# Side-chain changes in a nanobody against a crAss001_48 related protein

The starting design is a 125-residue nanobody (VHH), modelled against two helical stretches and the connecting loop of a crAss001_48 related protein from Lactobacillales.

Starting design: QVQLQESGGGLVQPGGSLRLSCAASGFVESIFVMGWFRQAPGKEREFVAASDLVRGRTNYADSVKGRFTISTDNAKNTVYLQMNSLNSGDTAVYYCAAGKPKFSEARRAEAYGYWGQGTQVTVSS

Target sequence, possibly one domain of the protein: MKPNEQVIKELIAERDDLQDKLSKLRKFTNSETFYEKVSLSQARGLNMQEKAMDEYITALNIRIGDLTK

The two are predicted to dock like this:
């Protein structure tokens, strides 16, 4: 088993990287021209992708919180 | 190059219910918002409800809020309008509209590029 300190650092790095990617995705999907740039199917897929990334970040935060007790 | 076909209109007693359907066909990948408008004789066409087909956001006219529900079946490219607690003020031809307006503009008929031919709803005592 990796030491908790190393696991915590890795989880934080993963969460922060994922948050940066989600922020860039949200900037694209919230733009005023988003519907002009993508098909309906792509827009639905990207919306689902946003939700999945947000849930993944939530899961990482739960794990970090538990390990830092 | 999108065709819209409404159905479900008819005659109903006050307090009754109807469910309208609007099926989209053709180049449906270009439409992101679908909505319902209505026009009573001698009146201007007015907004009823709209739904964003990506996020599922909805918008209702104040006169129908709490009584009407818009929903979608994405697999069938179909939008529904469940109309409950109908009254004589709801008598009108109901039109389906589709396009890609910003959702903040979904109440404006001018923001939609495609229109159905309409279905009559009559509420009589």
């Amino acid at each position: 088993m990796k030491p908790n300190e190393q696991v915590i650092k890795e989880l934080i790095a993963e969460r922060d990287d994922l948050q940066d990617k989600l922020s860039k995705l949200r900037k694209f999907t919230n733009s005023e021209t988003f519907y002009e740039k993508v098909s309906l199917s792509q827009a639905r897929g990207l919306n689902m992708q946003e939700k999945a990334m947000d849930e993944y970040i939530t899961a990482l935060n739960i794990r970090i919180g538990d390990l830092t007790k | 190059q999108v065709q819209l076909q409404e159905s479900g209109g008819g005659l109903v007693q006050p307090g009754g219910s109807l469910r309208l359907s609007c099926a989209a066909s053709g180049f449906v990948e270009s439409i992101f918002v679908m909505g319902w408008f209505r026009q009573a004789p001698g009146k201007e066409r007015e907004f009823v409800a709209a739904s964003d087909l990506v996020r599922g956001r909805t918008n209702y006219a104040d006169s129908v809020k709490g009584r009407f529900t818009i929903s979608t079946d994405n697999a069938k490219n179909t939008v529904y309008l469940q109309m409950n607690s109908l009254n004589s003020g709801d008598t009108a031809v109901y039109y389906c509209a589709a396009g890609k307006p910003k959702f903040s503009e979904a109440r404006r008929a001018e923001a939609y590029g495609y229109w159905g031919q309409g279905t009559q709803v009559t509420v009589s005592s």

All structures and binding effects here are computed, and would need experiments to confirm them. Residues are numbered sequentially along each chain, not by an antibody scheme.

In the binder's CDR1 loop, Glu29 hydrogen-bonds with target Leu40 and Ser41, while Phe32 rests against target Tyr35, Ser39, Leu40 and Ala43. In CDR2, Asp52 hydrogen-bonds to target Tyr35, the Leu53 backbone bonds to target Arg44, and Val54 lies against target Tyr35, Ala43 and Asn47. Binder Arg55 bonds to the target's Thr29 backbone and pairs with its Glu50. Framework Asn74 also engages target Arg44, and Lys102 in CDR3 forms a salt bridge with target Glu32.

## F32W

Does F32W reduce binding to the target? Yes, it is predicted to. Binder Phe32 fits among target Tyr35, Ser39, Leu40 and Ala43, but with tryptophan there the nanobody cannot be placed reliably. The larger double ring may be too bulky for this patch.

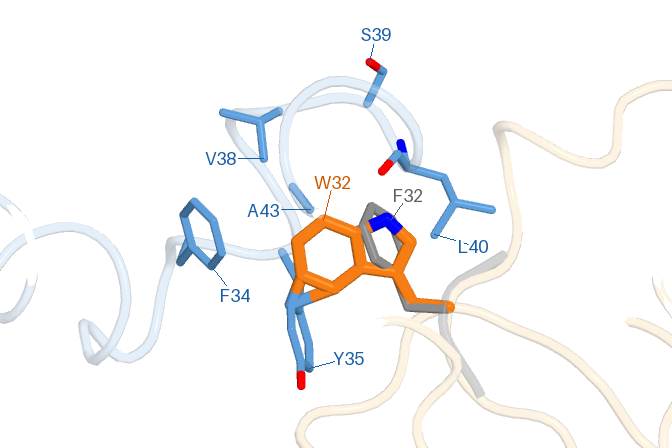
F32W, with the old side chain in gray, the new one in orange, and target residues including Tyr35, Leu40 and Ala43 in blue. Throughout, dashed lines are the polar contacts of just the one model drawn; the text counts only contacts that most of the models share.

## F32M and L53T

Would F32M with L53T compromise the binder's hold? Yes, a weaker hold is predicted. The variant replaces the ring lying against target Tyr35 and Leu40, and puts a small polar residue where the binder's backbone meets target Arg44. No convincing bound arrangement emerges, and either change could be responsible.

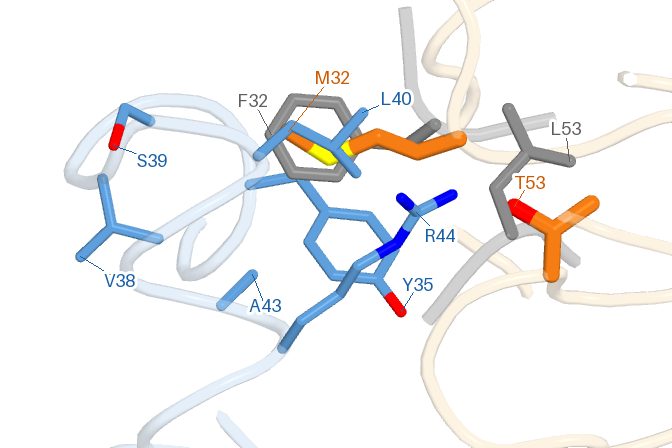
F32M and L53T beside target Tyr35, Leu40, Ala43 and Arg44.

## K102R

Is K102R worth making? Not for binding in this design, where little difference is expected. Arginine keeps the salt bridge from CDR3 to target Glu32 and adds some packing against it. Either positive side chain seems to serve here, and the working design keeps lysine.

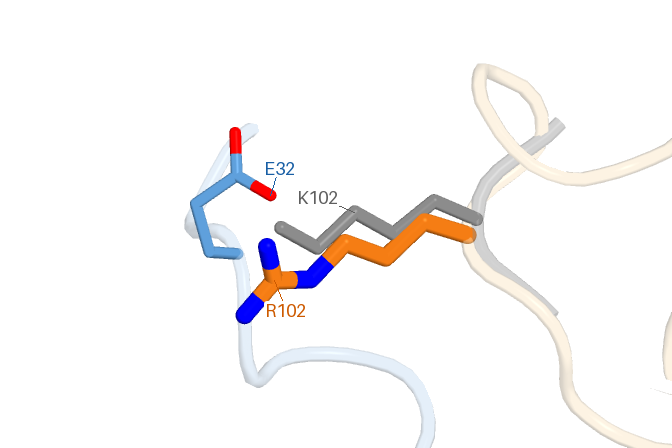
K102R beside target Glu32.

## L53I

What would you expect if L53I were tested against the target? Probably weaker binding. Binder Leu53 bonds to target Arg44 through its backbone, which isoleucine could in principle also do, yet the variant has no dependable placement. Branching closer to the backbone may disturb the shape of CDR2.

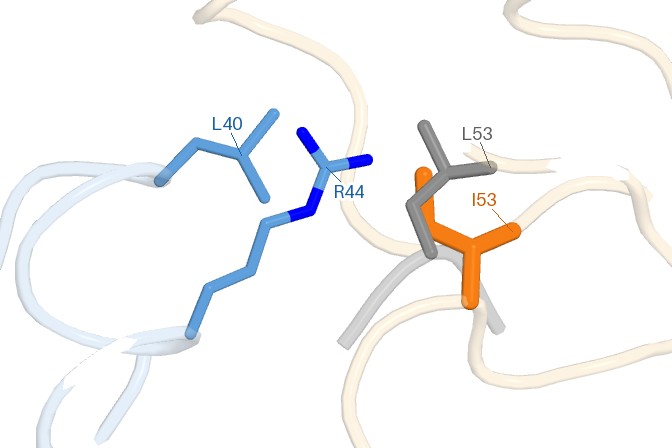
L53I with target Leu40 and Arg44.

## F32L

How does F32L affect the thermodynamic favourability of binding? It is predicted to stay about the same. Leucine covers less of the target than phenylalanine but still meets its Tyr35 and Leu40. Binder Arg57 gains a hydrogen bond to that tyrosine, while binder Asp52 and Val54 lose their contacts with it. A smaller hydrophobic side chain seems adequate, but the change is not carried forward.

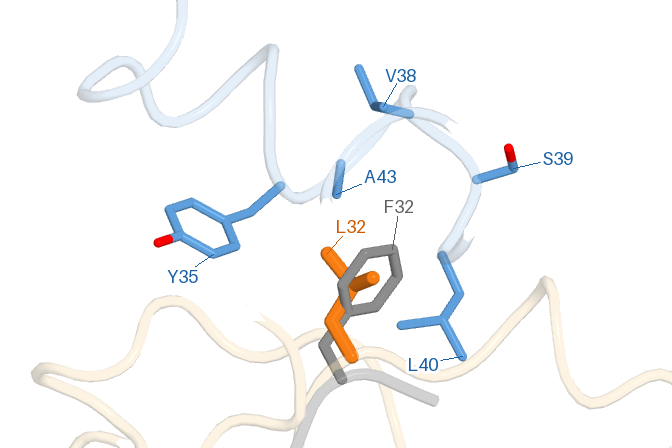
F32L among target Tyr35, Ser39, Leu40 and Ala43.

## K102N

What happens to affinity when K102N is introduced? Predicted affinity holds steady. The short, neutral asparagine gives up the salt bridge and only grazes target Glu32. That ion pair apparently contributes little here, as is common when water competes for charged groups. Lysine stays.

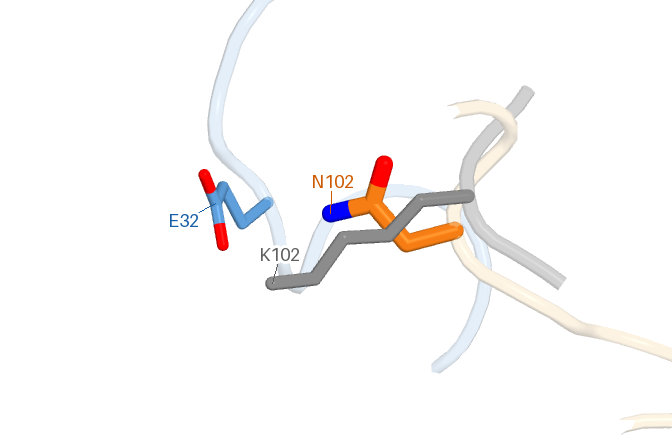
K102N next to target Glu32.

## V54T

Does V54T reduce binding? Yes, computed binding falls. Binder Val54 sits against target Tyr35, Ala43 and Asn47, whereas the variant's position on the target is uncertain. Threonine has nearly the same shape but swaps a methyl for a hydroxyl, suggesting that this spot prefers a nonpolar group.

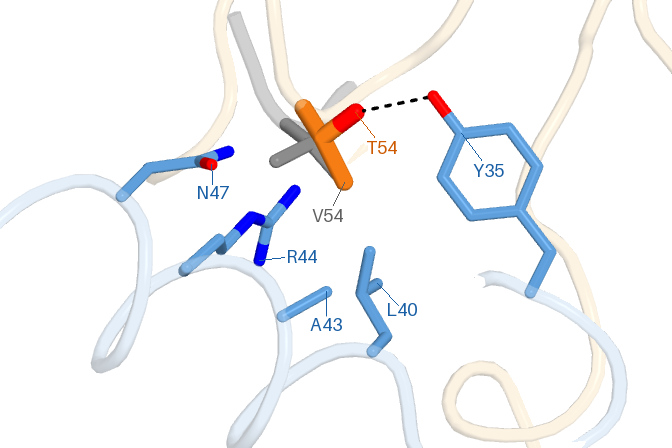
V54T with target Tyr35, Ala43 and Asn47.

## D52F

Would D52F loosen the binder's hold? Yes, that is the prediction. Phenylalanine cannot make the hydrogen bond from binder Asp52 to target Tyr35, and no well-defined complex results. Since F32L loses that bond at no apparent cost, the ring's bulk or the missing charge is a likelier cause. The starting design remains the working design.

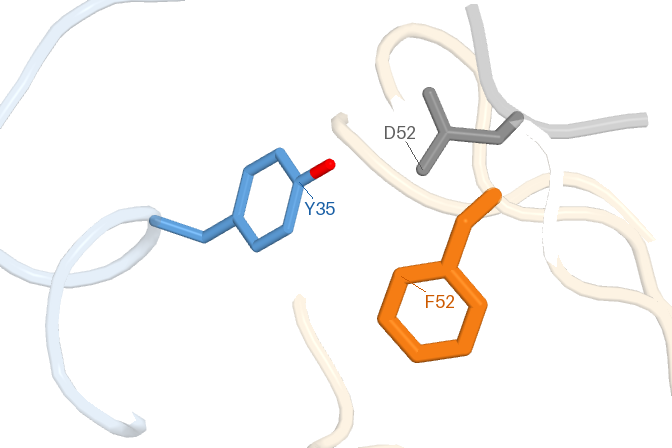
D52F beside target Tyr35.

## K100R

Is K100R worth making? Probably, yes: a large gain in binding is predicted. Lys100 in CDR3 only brushes target Tyr35, but arginine hydrogen-bonds to the backbone of target Phe34, Tyr35 and Val38. A helix gives way to a loop here, and arginine's broad guanidinium group plausibly caps the exposed carbonyl oxygens.

Nearby, binder Phe32 trades target Ser39 for Phe34. Binder Lys102 settles against target Tyr35, while binder Asp52 and Val54 let go of it. This variant becomes the working design.

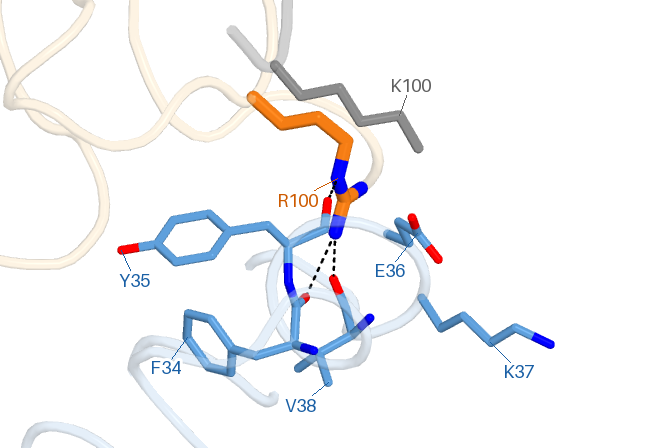
K100R with target residues Phe34 through Val38.

## I31L and K102R

What would you expect from I31L together with K102R? Expect stronger binding, probably. Binder position 31 hardly reaches target Leu40 with either side chain. Binder Arg102 keeps lysine's packing against target Tyr35, and adds a hydrogen bond to the target's Asn30 backbone and a salt bridge with its Glu32.

The contacts point toward arginine, but K102R alone makes little difference in the starting design, so neither change can take sole credit. Both enter the working design.

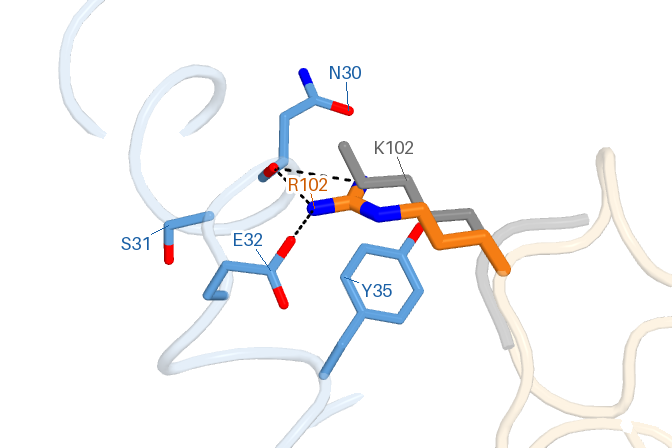
K102R with target Asn30, Ser31, Glu32 and Tyr35.

## R100K and R102G

How do R100K and R102G together affect the favourability of binding? It is predicted to drop sharply. The variant removes the arginine bonded to the backbone of target Tyr35 and Val38, along with the one reaching target Asn30, Glu32 and Tyr35, and it finds no reliable fit. Undoing K100R probably hurts, and glycine may loosen CDR3, but their shares cannot be separated. Both arginines stay.

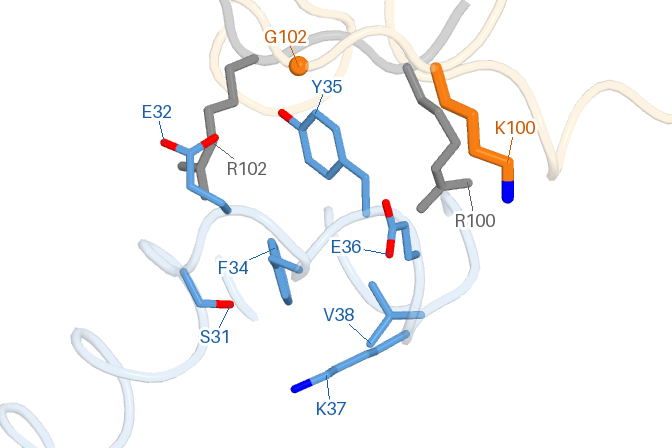
R100K and R102G near target Glu32, Phe34, Tyr35 and Val38.

## R57Y

What happens to affinity when R57Y is introduced? Predicted affinity rises. Neither residue at this CDR2 position keeps a consistent contact with the target, although binder Arg55 gains a hydrogen bond to target Tyr35. The effect may be indirect, with tyrosine supporting the loop or relieving repulsion near Arg55. Tyr57 joins the working design.

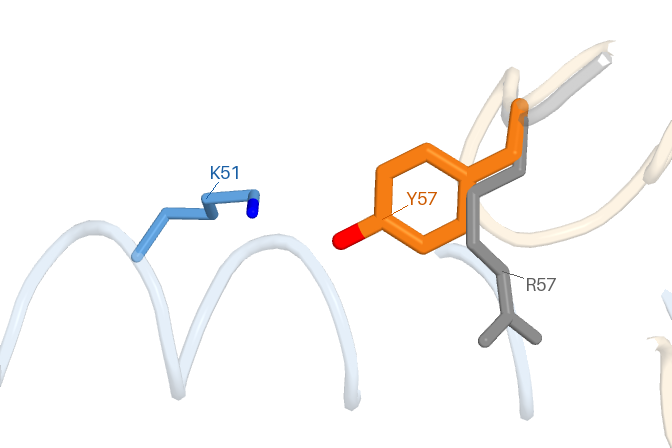
R57Y shown with target Lys51.

## Y57R and E105L

Does Y57R combined with E105L reduce binding? Yes, and the predicted loss is large. Neither binder Tyr57 nor Glu105 in CDR3 touches the target steadily, yet the variant has no clear bound position, so direct contacts do not explain the result. Reversing R57Y probably costs something, and losing the glutamate may unsettle CDR3. Neither change is kept.

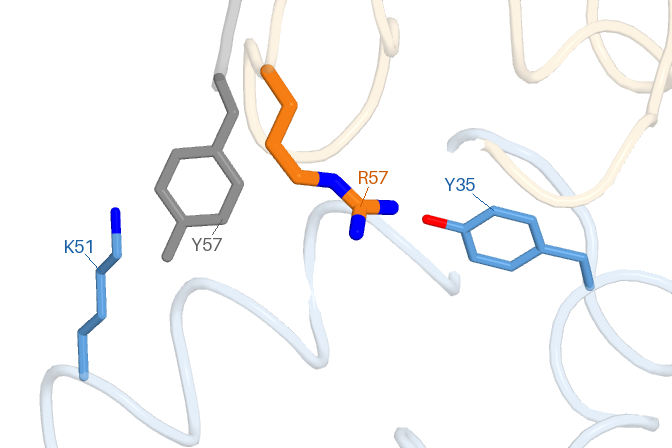
Y57R shown with target Tyr35 and Lys51.

## L31K and P101D

Would L31K with P101D compromise the binder's hold? Yes, it is expected to weaken greatly. Binder Leu31 and Pro101 make only glancing contact with target Leu40 and Tyr35, respectively, but with charged replacements the complex becomes uncertain. Proline may brace CDR3 between its arginines, or lysine may suit the nonpolar surroundings poorly. The pair leaves this unresolved and is dropped.

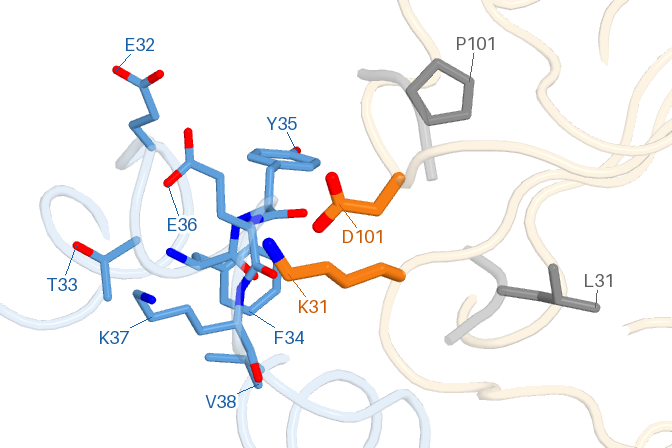
L31K and P101D laid onto the working design's pose, with target residues Glu32 through Val38.

## R100Q

Is R100Q worth making? Probably not, since binding is predicted to fall steeply. Binder Arg100 bonds to the backbone of target Phe34, Tyr35 and Val38, while the glutamine variant cannot be seated with any certainty. Glutamine donates hydrogen bonds but is shorter and neutral. Lysine also falls short, so arginine's combination of reach, shape and charge seems to matter.

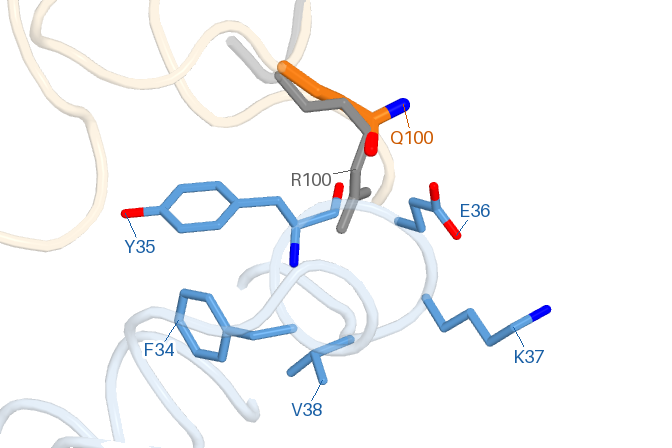
R100Q overlaid on the working design's pose, beside target Phe34, Tyr35 and Val38.

## E29D and R100Y

What would you expect if E29D and R100Y were applied together? Expect much weaker binding, most likely. Aspartate shortens the binder side chain at target Leu40 and Ser41, and tyrosine is unlikely to reproduce arginine's bonds to the target backbone. No trustworthy arrangement is found. Losing binder Arg100 could be enough to explain this, so the effect of E29D remains unknown. Neither change is adopted.

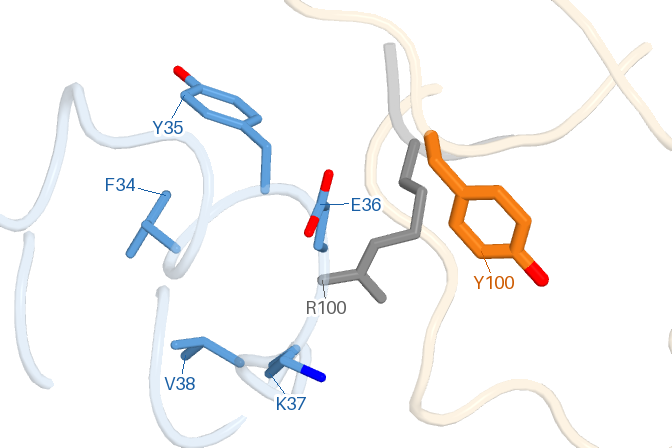
R100Y laid onto the working design's pose, beside target Phe34, Tyr35 and Val38.

## L53M

What happens to affinity when L53M is introduced? Computed affinity falls a long way. The backbone bond to target Arg44 survives, but binder Arg55 loses its contacts with target Tyr35 and Asn47. Binder Phe32 shifts from target Phe34 back to Ser39, and binder Asp52 and Val54 regain target Tyr35. These contacts partly resemble the starting arrangement, suggesting that leucine helps set how CDR2 sits. Leucine stays.

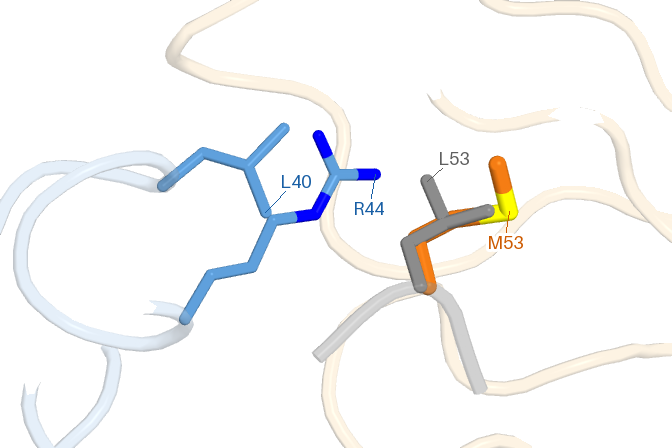
L53M with target Leu40 and Arg44.

## The final design and what the target favors

The best design overall carries I31L, R57Y, K100R and K102R. It is predicted to bind far better than the starting design, with moderate confidence in the modelled interface.

Final design: QVQLQESGGGLVQPGGSLRLSCAASGFVESLFVMGWFRQAPGKEREFVAASDLVRGYTNYADSVKGRFTISTDNAKNTVYLQMNSLNSGDTAVYYCAAGRPRFSEARRAEAYGYWGQGTQVTVSS

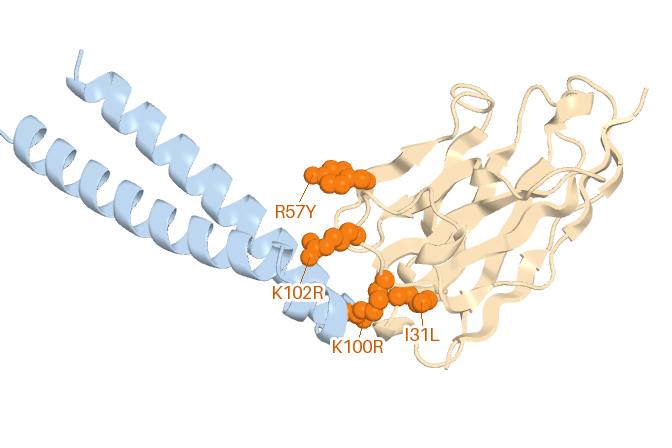
The whole final complex, with the target pale blue, the binder pale orange, and the side chains from I31L, R57Y, K100R and K102R as orange spheres.

The predictions favor a binder that hydrogen-bonds to the target's backbone around the loop between its helical stretches. Arginine at binder position 100 is the clearest preference, reaching target Phe34, Tyr35 and Val38. Binder Glu29 engages target Leu40 and Ser41 across that loop, although its contribution is never isolated. Binder Arg102, favored together with Leu31, meets target Asn30 and Tyr35. Its salt bridge to target Glu32 is absent from the final model and seems dispensable.

For the patch around target Tyr35, Leu40 and Ala43, the predictions favor nonpolar side chains of limited size: phenylalanine or leucine at binder position 32, and valine at 54. CDR2 fares best with leucine at 53 and tyrosine at 57, both perhaps acting through loop shape. Binder Arg55 and Asn74 add polar contacts whose importance is untested.

The predictions argue against tryptophan at binder position 32, phenylalanine at 52, isoleucine or methionine at 53, threonine at 54, and lysine or glutamine at 100. The paired changes also suggest caution about placing charges at binder positions 31 and 101 or replacing Glu105, even though these residues have little contact with the target.